The target is the 50S ribosomal protein L7ae-like protein from Paenibacillaceae.

Target sequence: MTTNDYGLQAGNVKIGTKQTIKTVEQGDAAEVFVAQDADPRTVARVIQLCEQLGVKLTYVDTMRNLGKACGIEVGAAMAAIIRE

Starting minibinder sequence: SEDEQLLEGLLNQPLSLPKSIKYVKKWIREVRKLARKSRKGLRIFIRMARRQLRRLRKDRSKEHKEAKRFARKELRKAIREMRRELRERRRRSQ

A model of the two together, with the target as the first chain:
Amino acid sequence: MTTNDYGLQAGNVKIGTKQTIKTVEQGDAAEVFVAQDADPRTVARVIQLCEQLGVKLTYVDTMRNLGKACGIEVGAAMAAIIRE
Amino acid sequence: SEDEQLLEGLLNQPLSLPKSIKYVKKWIREVRKLARKSRKGLRIFIRMARRQLRRLRKDRSKEHKEAKRFARKELRKAIREMRRELRERRRRSQ
């Protein structure tokens, strides 16, 4: 598994609930990733925001794999790629 | 409201994707809790849960069949309960 499978690179990504939601609300997110095994309540708000604002949403199989794709040593429930 | 947005977010999650029965149990519990907070929540749930049922019925994928069957069962049960509750709340307001 590589950090580039989903286009997640250091410096162009925001990781975690608060940073991802903020990025989406500001119109700065090109794409949002959500882990399929993340707590349903934890991810509900970002899913609704992406639906409402038309932001591309991609599901990743596990929090472990999303964390690895983001280059961190812990799992991640969600992340956003920043628009240029 | 915040509760309504959260409810819609829960109901927008694709149940056809890989979910465990444990996940679906947790999901339905949260959905029921939020829906019962208001008459509008009950209406949102009924509309969007029926939409989820239609999507699940049209899904011919064999993956995660047990979790999807469980989700359909729980959604039908919850729809009956929420419709009954909405009728009761209307009678009390008359």

All structures here are computer models, and every effect on binding is predicted from them rather than measured.

## K19R

Binder K19, in the loop between helices 1 and 2, hydrogen-bonds to the backbone of target Q36. What does K19R do to binding?

It is predicted to enhance binding, and this mutant becomes the incumbent, the best design so far. R19 makes the same backbone hydrogen bond. Arginine's broad guanidinium group may offer better geometry, but the contacts alone do not explain the gain.

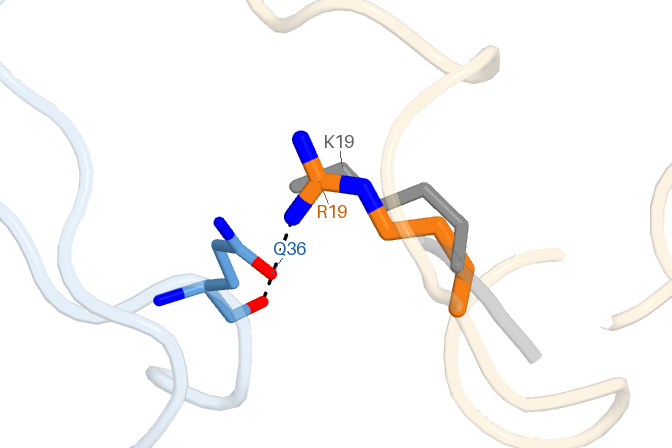
K19R beside target Q36, with the old side chain gray, the new one orange and the target residue blue. Each close-up shows one of several predicted models, with close polar atoms joined by dashes; only those that persist from model to model count as bonds in the text.

## L10V

L10, in binder helix 1, rests against target P40 and A44. Is the L10V mutant a stronger binder than the incumbent?

No, it is predicted to be weaker and is dropped. V10 keeps target P40 but loses A44, while binder R19 picks up packing against target Q36. Valine is probably too short to cover this nonpolar patch.

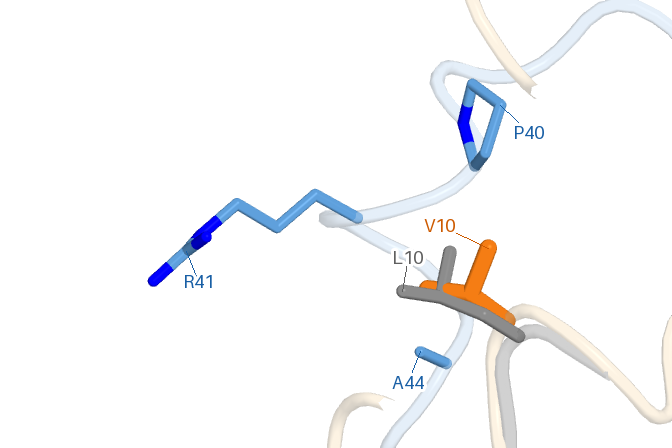
L10V with target P40, R41 and A44.

## E30I

E30, in binder helix 2, lies against target R41 and forms a salt bridge with it. What would E30I mean for target engagement?

Probably much weaker engagement, so the incumbent stays. The mutant has no reliable modelled position on the target. Isoleucine cannot pair with arginine's positive charge, making the lost salt bridge a likely cause.

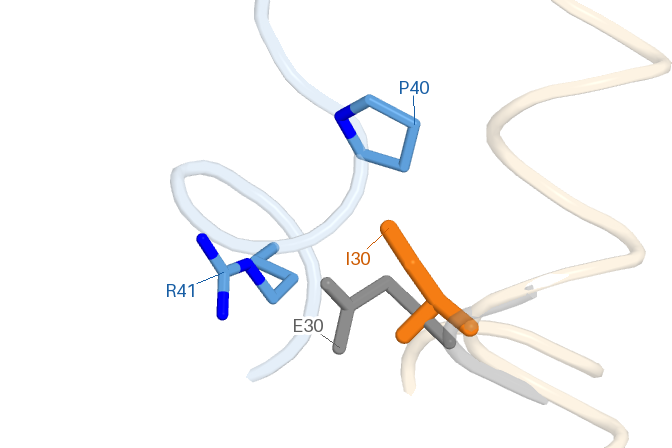
E30I with target P40 and R41.

## P18I

P18, in the binder's loop, only grazes target Q36. How does binding shift, if at all, with P18I?

Predicted binding shifts sharply downward, and proline is retained. No dependable bound arrangement emerges. So faint a contact hardly explains the loss; proline's rigid ring may instead shape the loop so that its neighbours meet the target.

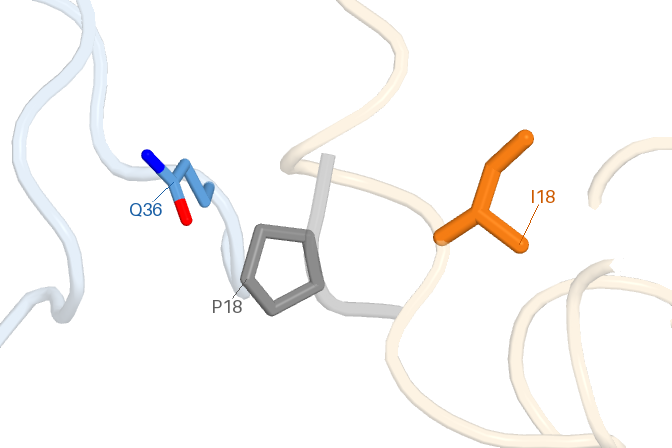
P18I laid onto the earlier design's pose, near target Q36.

## L6N

L6, in binder helix 1, brushes target R41, A44 and R45. Is L6N favourable or unfavourable for binding?

Unfavourable, by prediction, so L6 stays. N6 remains in light contact with target A44 and R45 but no longer reaches R41. A small polar amide may be a poorer partner than leucine for alanine and the hydrocarbon stems of the arginines.

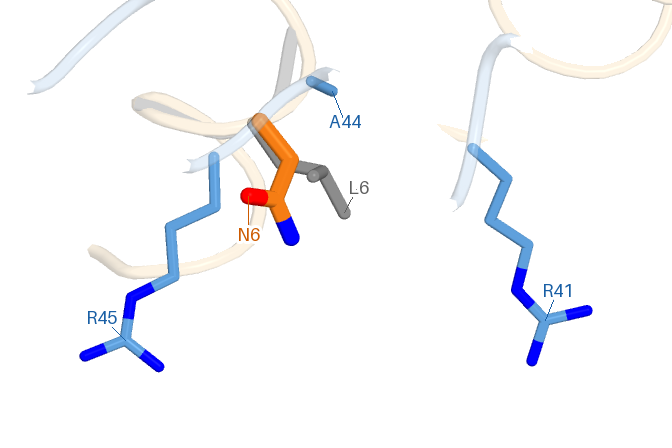
L6N with target R41, A44 and R45.

## E30L

Binder E30 still reaches from helix 2 to its salt bridge with target R41. For binding, is E30L one to keep or toss?

Toss; predicted binding worsens greatly. L30 still lies against target R41, but the salt bridge is gone. Together with E30I, this suggests that the negative charge matters here and that nonpolar contact cannot replace it.

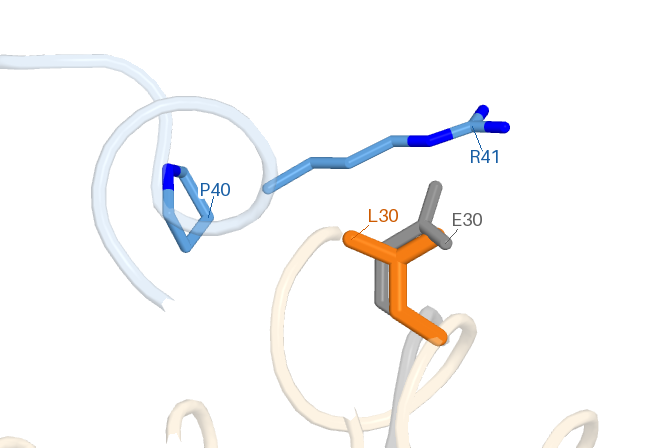
E30L with target P40 and R41.

## P14V

P14, in the binder's loop, sits against Y59 on a target strand. What does P14V do to binding?

It is predicted to impair binding severely and is discarded. The mutant cannot be placed on the target with confidence. Proline often stacks well on aromatic rings and also restrains the backbone, and valine may give up both advantages.

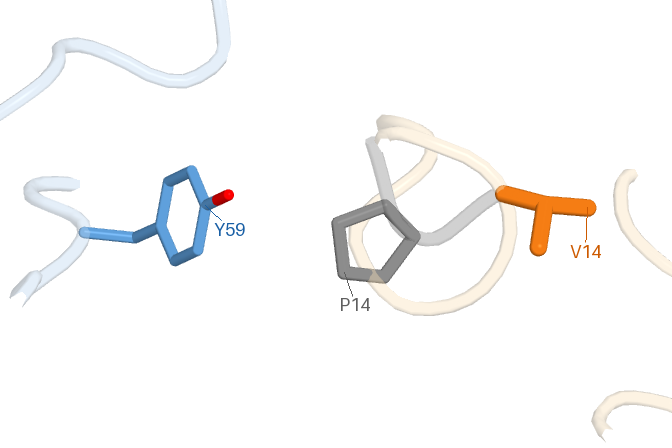
P14V beside target Y59.

## G9Y

G9, in binder helix 1, makes only glancing contact with target A44, I47 and Q48. Does the G9Y mutant bind more strongly than the incumbent?

No, it is expected to bind far more weakly, and glycine stays. The modelling finds no convincing complex. Having no side chain probably lets glycine sit close to the target helix, where a tyrosine ring would force the surfaces apart.

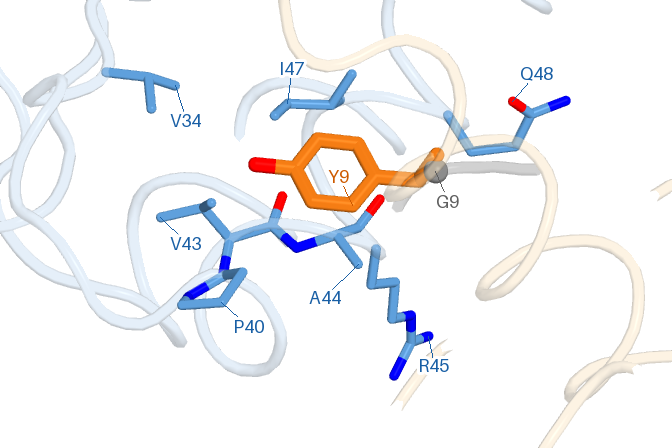
G9Y laid onto the earlier design's pose, among target residues including A44, I47 and Q48.

## L17H

In the incumbent, loop residue L17 nestles against target Q36 and Y59. What is the likely consequence of L17H for engagement?

Much weaker engagement is predicted, so leucine remains. H17 touches the same target residues, and binder R19 adds packing against target Q36, so lost contacts are not the explanation. The flat, more polar histidine may be costlier to bury.

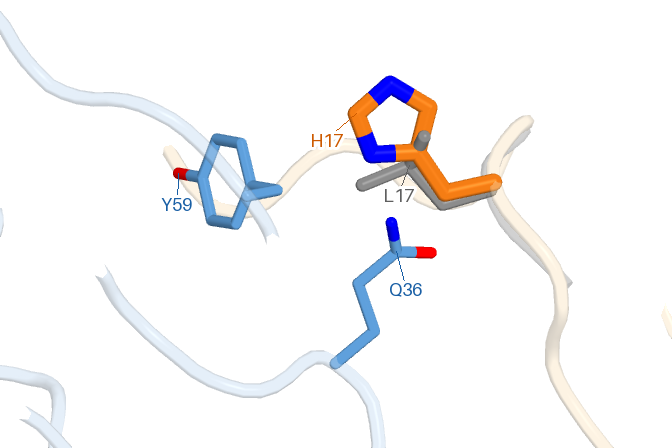
L17H with target Q36 and Y59.

## L10W

Binder L10 spans target P40 and A44 from helix 1. Can you tell me which way binding moves, if at all, with L10W?

Computed binding moves steeply downward, and the incumbent stands. The mutant's placement is too uncertain to assign contacts. Tryptophan is probably too bulky; since the smaller valine also loses, this site seems to suit a side chain of about leucine's size.

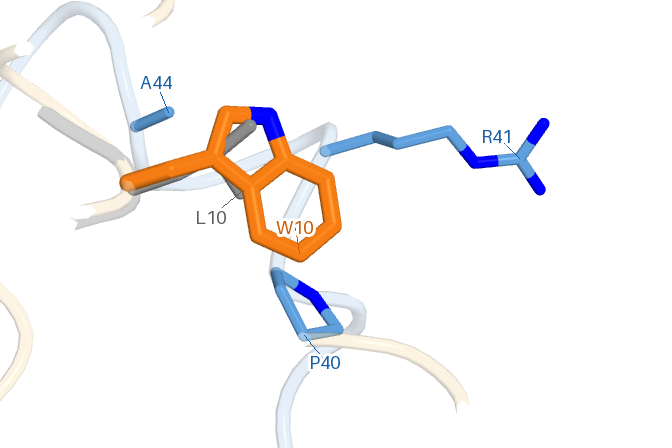
L10W with target P40, R41 and A44.

## E8Y+L17K+I21P

On the binder, E8 in helix 1 touches and hydrogen-bonds to target Q48, loop residue L17 meets target Q36 and Y59, and I21 in helix 2 has no lasting target contact. Does E8Y+L17K+I21P favour or disfavour binding?

It strongly disfavours predicted binding, and none of the mutations is kept. No trustworthy interface emerges. Proline could disturb helix 2, and lysine puts a charge where leucine packed, but the individual effects cannot be separated.

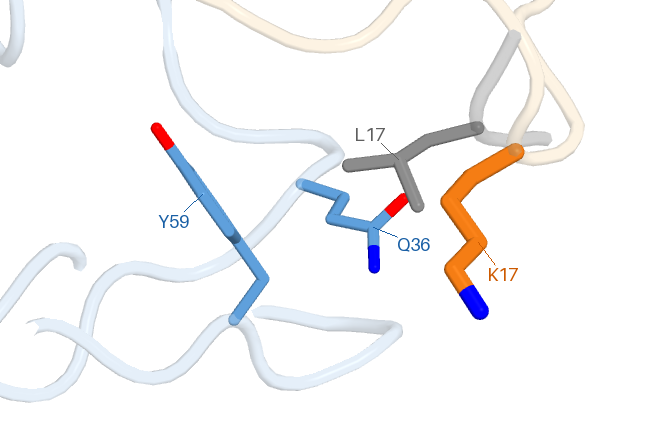
L17K with target Q36 and Y59.

## G9N+N12Y+Q13E

In binder helix 1, G9 skims target A44, I47 and Q48, and N12 hydrogen-bonds to Q48. Binder loop residue Q13 leans on target P40 and I47 and hydrogen-bonds to the P40 backbone. G9N+N12Y+Q13E: keep or toss?

Toss; predicted binding is far worse, with no well-defined bound position. Asparagine might crowd the space beside the target helix, and glutamate cannot donate a hydrogen bond as glutamine does. No single mutation can be blamed, however.

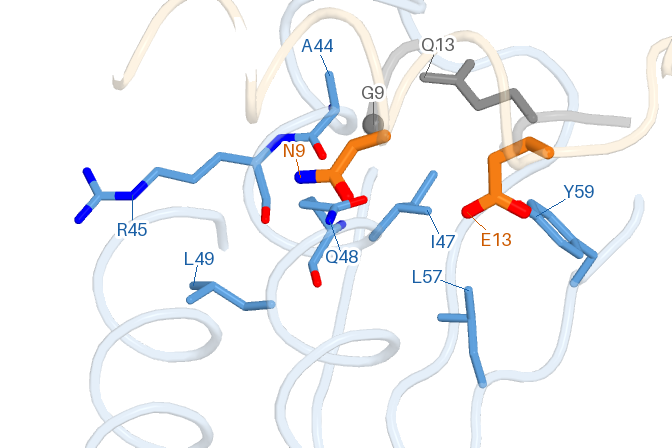
Q13E and G9N laid onto the earlier design's pose, near target residues including A44, I47, Q48 and Y59.

## N12R

Binder N12, in helix 1, meets the target through a hydrogen bond to Q48. What effect does N12R have on binding?

It greatly enhances predicted binding and joins K19R in the new incumbent. R12 keeps the hydrogen bond to target Q48, lies along I47 and E51, and forms a salt bridge with E51. Arginine seems to suit this helix face because its long stem covers nonpolar surface while its positive tip reaches an acid.

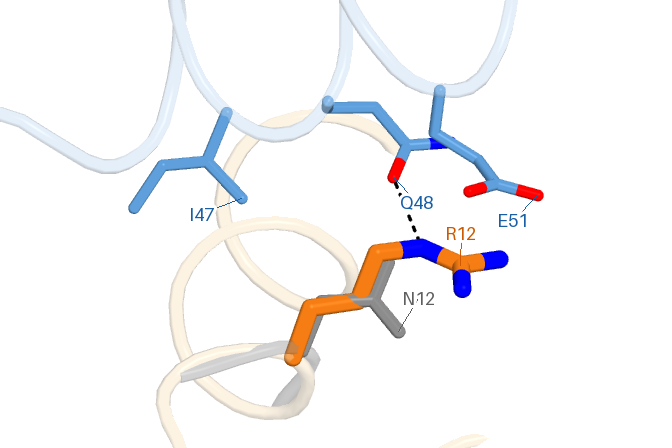
N12R with target I47, Q48 and E51.

## R12H+L17Q+P18T

Binder R12 now engages target I47, Q48 and E51. In the binder's loop, L17 rests on target Q36 and Y59, while P18 grazes Q36. Is R12H+L17Q+P18T a stronger binder than the incumbent?

No, it is predicted to be far weaker and is set aside. Its interface cannot be modelled reliably. Histidine, shorter and mostly uncharged, probably forfeits the salt bridge, but the other mutations also alter positions that were sensitive when changed alone.

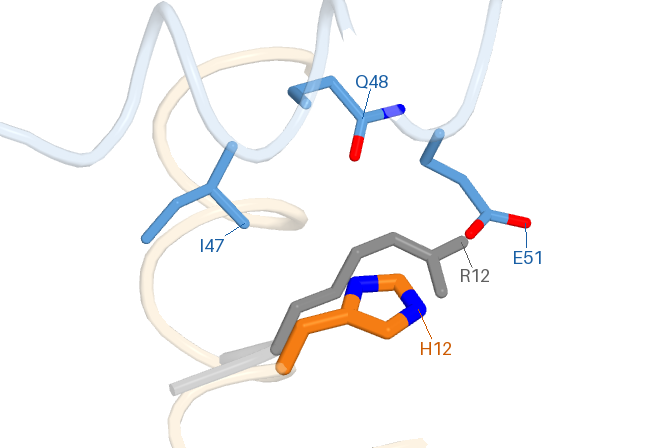
R12H laid onto the earlier design's pose, with target I47, Q48 and E51.

## Q5I+R19K+Y23T

On the binder, Q5 in helix 1 hydrogen-bonds to target Q52, loop residue R19 bonds to the backbone of target Q36, and Y23 in helix 2 covers target P40. What would Q5I+R19K+Y23T do to engagement?

Much weaker engagement is expected, so the incumbent holds. I5 trades the hydrogen bond for packing on target R45 and Q48, while K19 and T23 keep their predecessors' contacts. Binder E2 even gains a salt bridge with target R45, and binder P14 a backbone hydrogen bond to target Q36.

These contacts do not readily account for so large a loss. Undoing K19R plausibly contributes, and threonine may cover proline less well than tyrosine does.

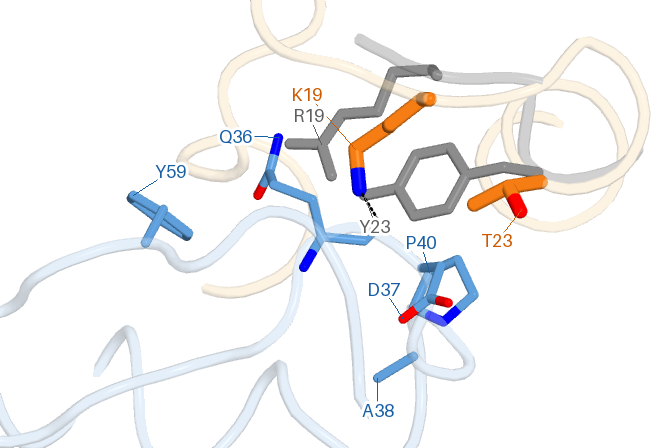
Y23T and R19K with target residues including Q36, P40 and Y59.

## Q5T+E8K+Q13I

In binder helix 1, Q5 hydrogen-bonds to target Q52, and E8 touches and hydrogen-bonds to target Q48. Binder loop residue Q13 lies on target P40 and I47, bonding to the P40 backbone. How, if at all, does binding shift with Q5T+E8K+Q13I?

Predicted binding shifts upward, and all three mutations enter the incumbent. Those hydrogen bonds disappear: T5 and K8 simply rest against target Q48, and I13 against target P40 and I47. Isoleucine may match that nonpolar patch well enough to offset the loss, though no mutant isolates its contribution.

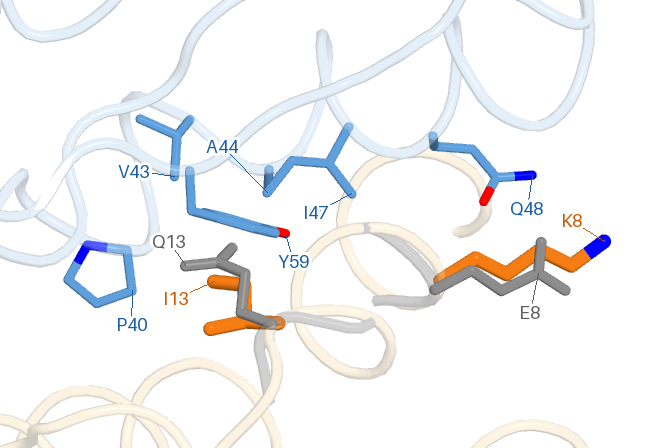
Q13I and E8K with target residues including P40, I47 and Q48.

## R12L+I13R+L17F

Binder R12, in helix 1, contacts target I47 and Q48 and pairs with E51. In the binder's loop, I13 sits on target P40 and I47, and L17 on target Q36 and Y59. Is R12L+I13R+L17F favourable or unfavourable?

Highly unfavourable for predicted binding, so it is dropped. The mutant finds no credible seat on the target. Leucine cannot form the salt bridge, arginine brings charge to a nonpolar patch, and phenylalanine adds bulk; any of these could contribute.

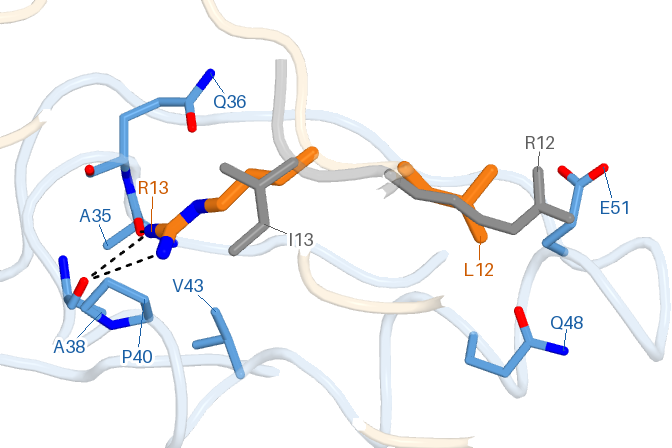
I13R and R12L with target residues including P40, V43, Q48 and E51.

## R60N

R60 lies in a later binder loop and has no persistent contact with the target. R60N: keep or toss, as far as binding goes?

Either; predicted binding is about the same, and the incumbent is retained. N60 likewise makes no regular target contact, which probably explains the indifference.

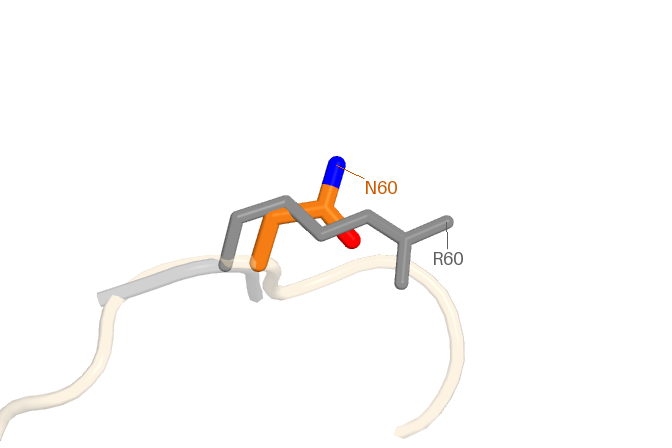
R60N, with no target residue close enough to be drawn.

## Which design is best overall?

It is Q5T+E8K+N12R+Q13I+K19R, which has a confidently modelled interface and is predicted to bind far better than the starting design.

Final sequence: SEDETLLKGLLRIPLSLPRSIKYVKKWIREVRKLARKSRKGLRIFIRMARRQLRRLRKDRSKEHKEAKRFARKELRKAIREMRRELRERRRRSQ

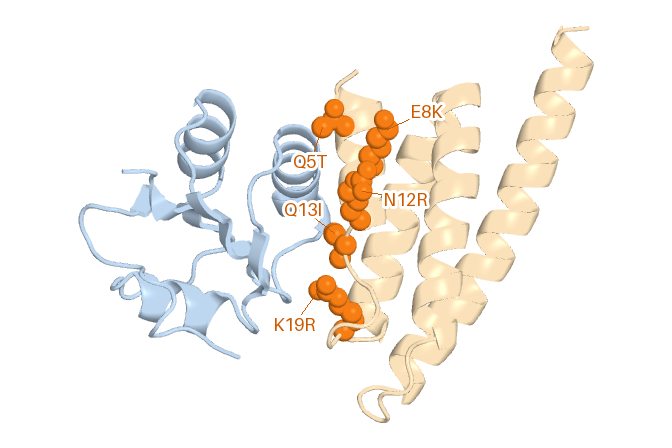
The final complex, with the target pale blue, the binder pale orange and the side chains that differ from the start as orange spheres.

## What does this target want from a binder?

The predictions favour close nonpolar packing on target P40, A44 and I47, flanked by complementary charges. On the binder, that means leucine at 10, isoleucine at 13 (supported only together with T5 and K8, which meet target Q48), and the aromatic Y23 and W27 against target P40. Binder L6 is preferred to asparagine beside target R45, and binder G9 appears to leave room for a close approach.

Among charges, the clearest preferences are binder R12 for target E51 and binder E30 for target R41. Binder K26 also pairs with target D39, although, like W27, it is untested by mutation. In the binder's loop, the predictions favour P14 and L17 against target Y59, proline at 18, and arginine over lysine at 19 for the backbone of target Q36.

They argue against bulk at binder position 9, a smaller or much larger side chain at 10, polar residues at 17, replacing either loop proline, and exchanging the salt bridges at 12 and 30 for nonpolar contact.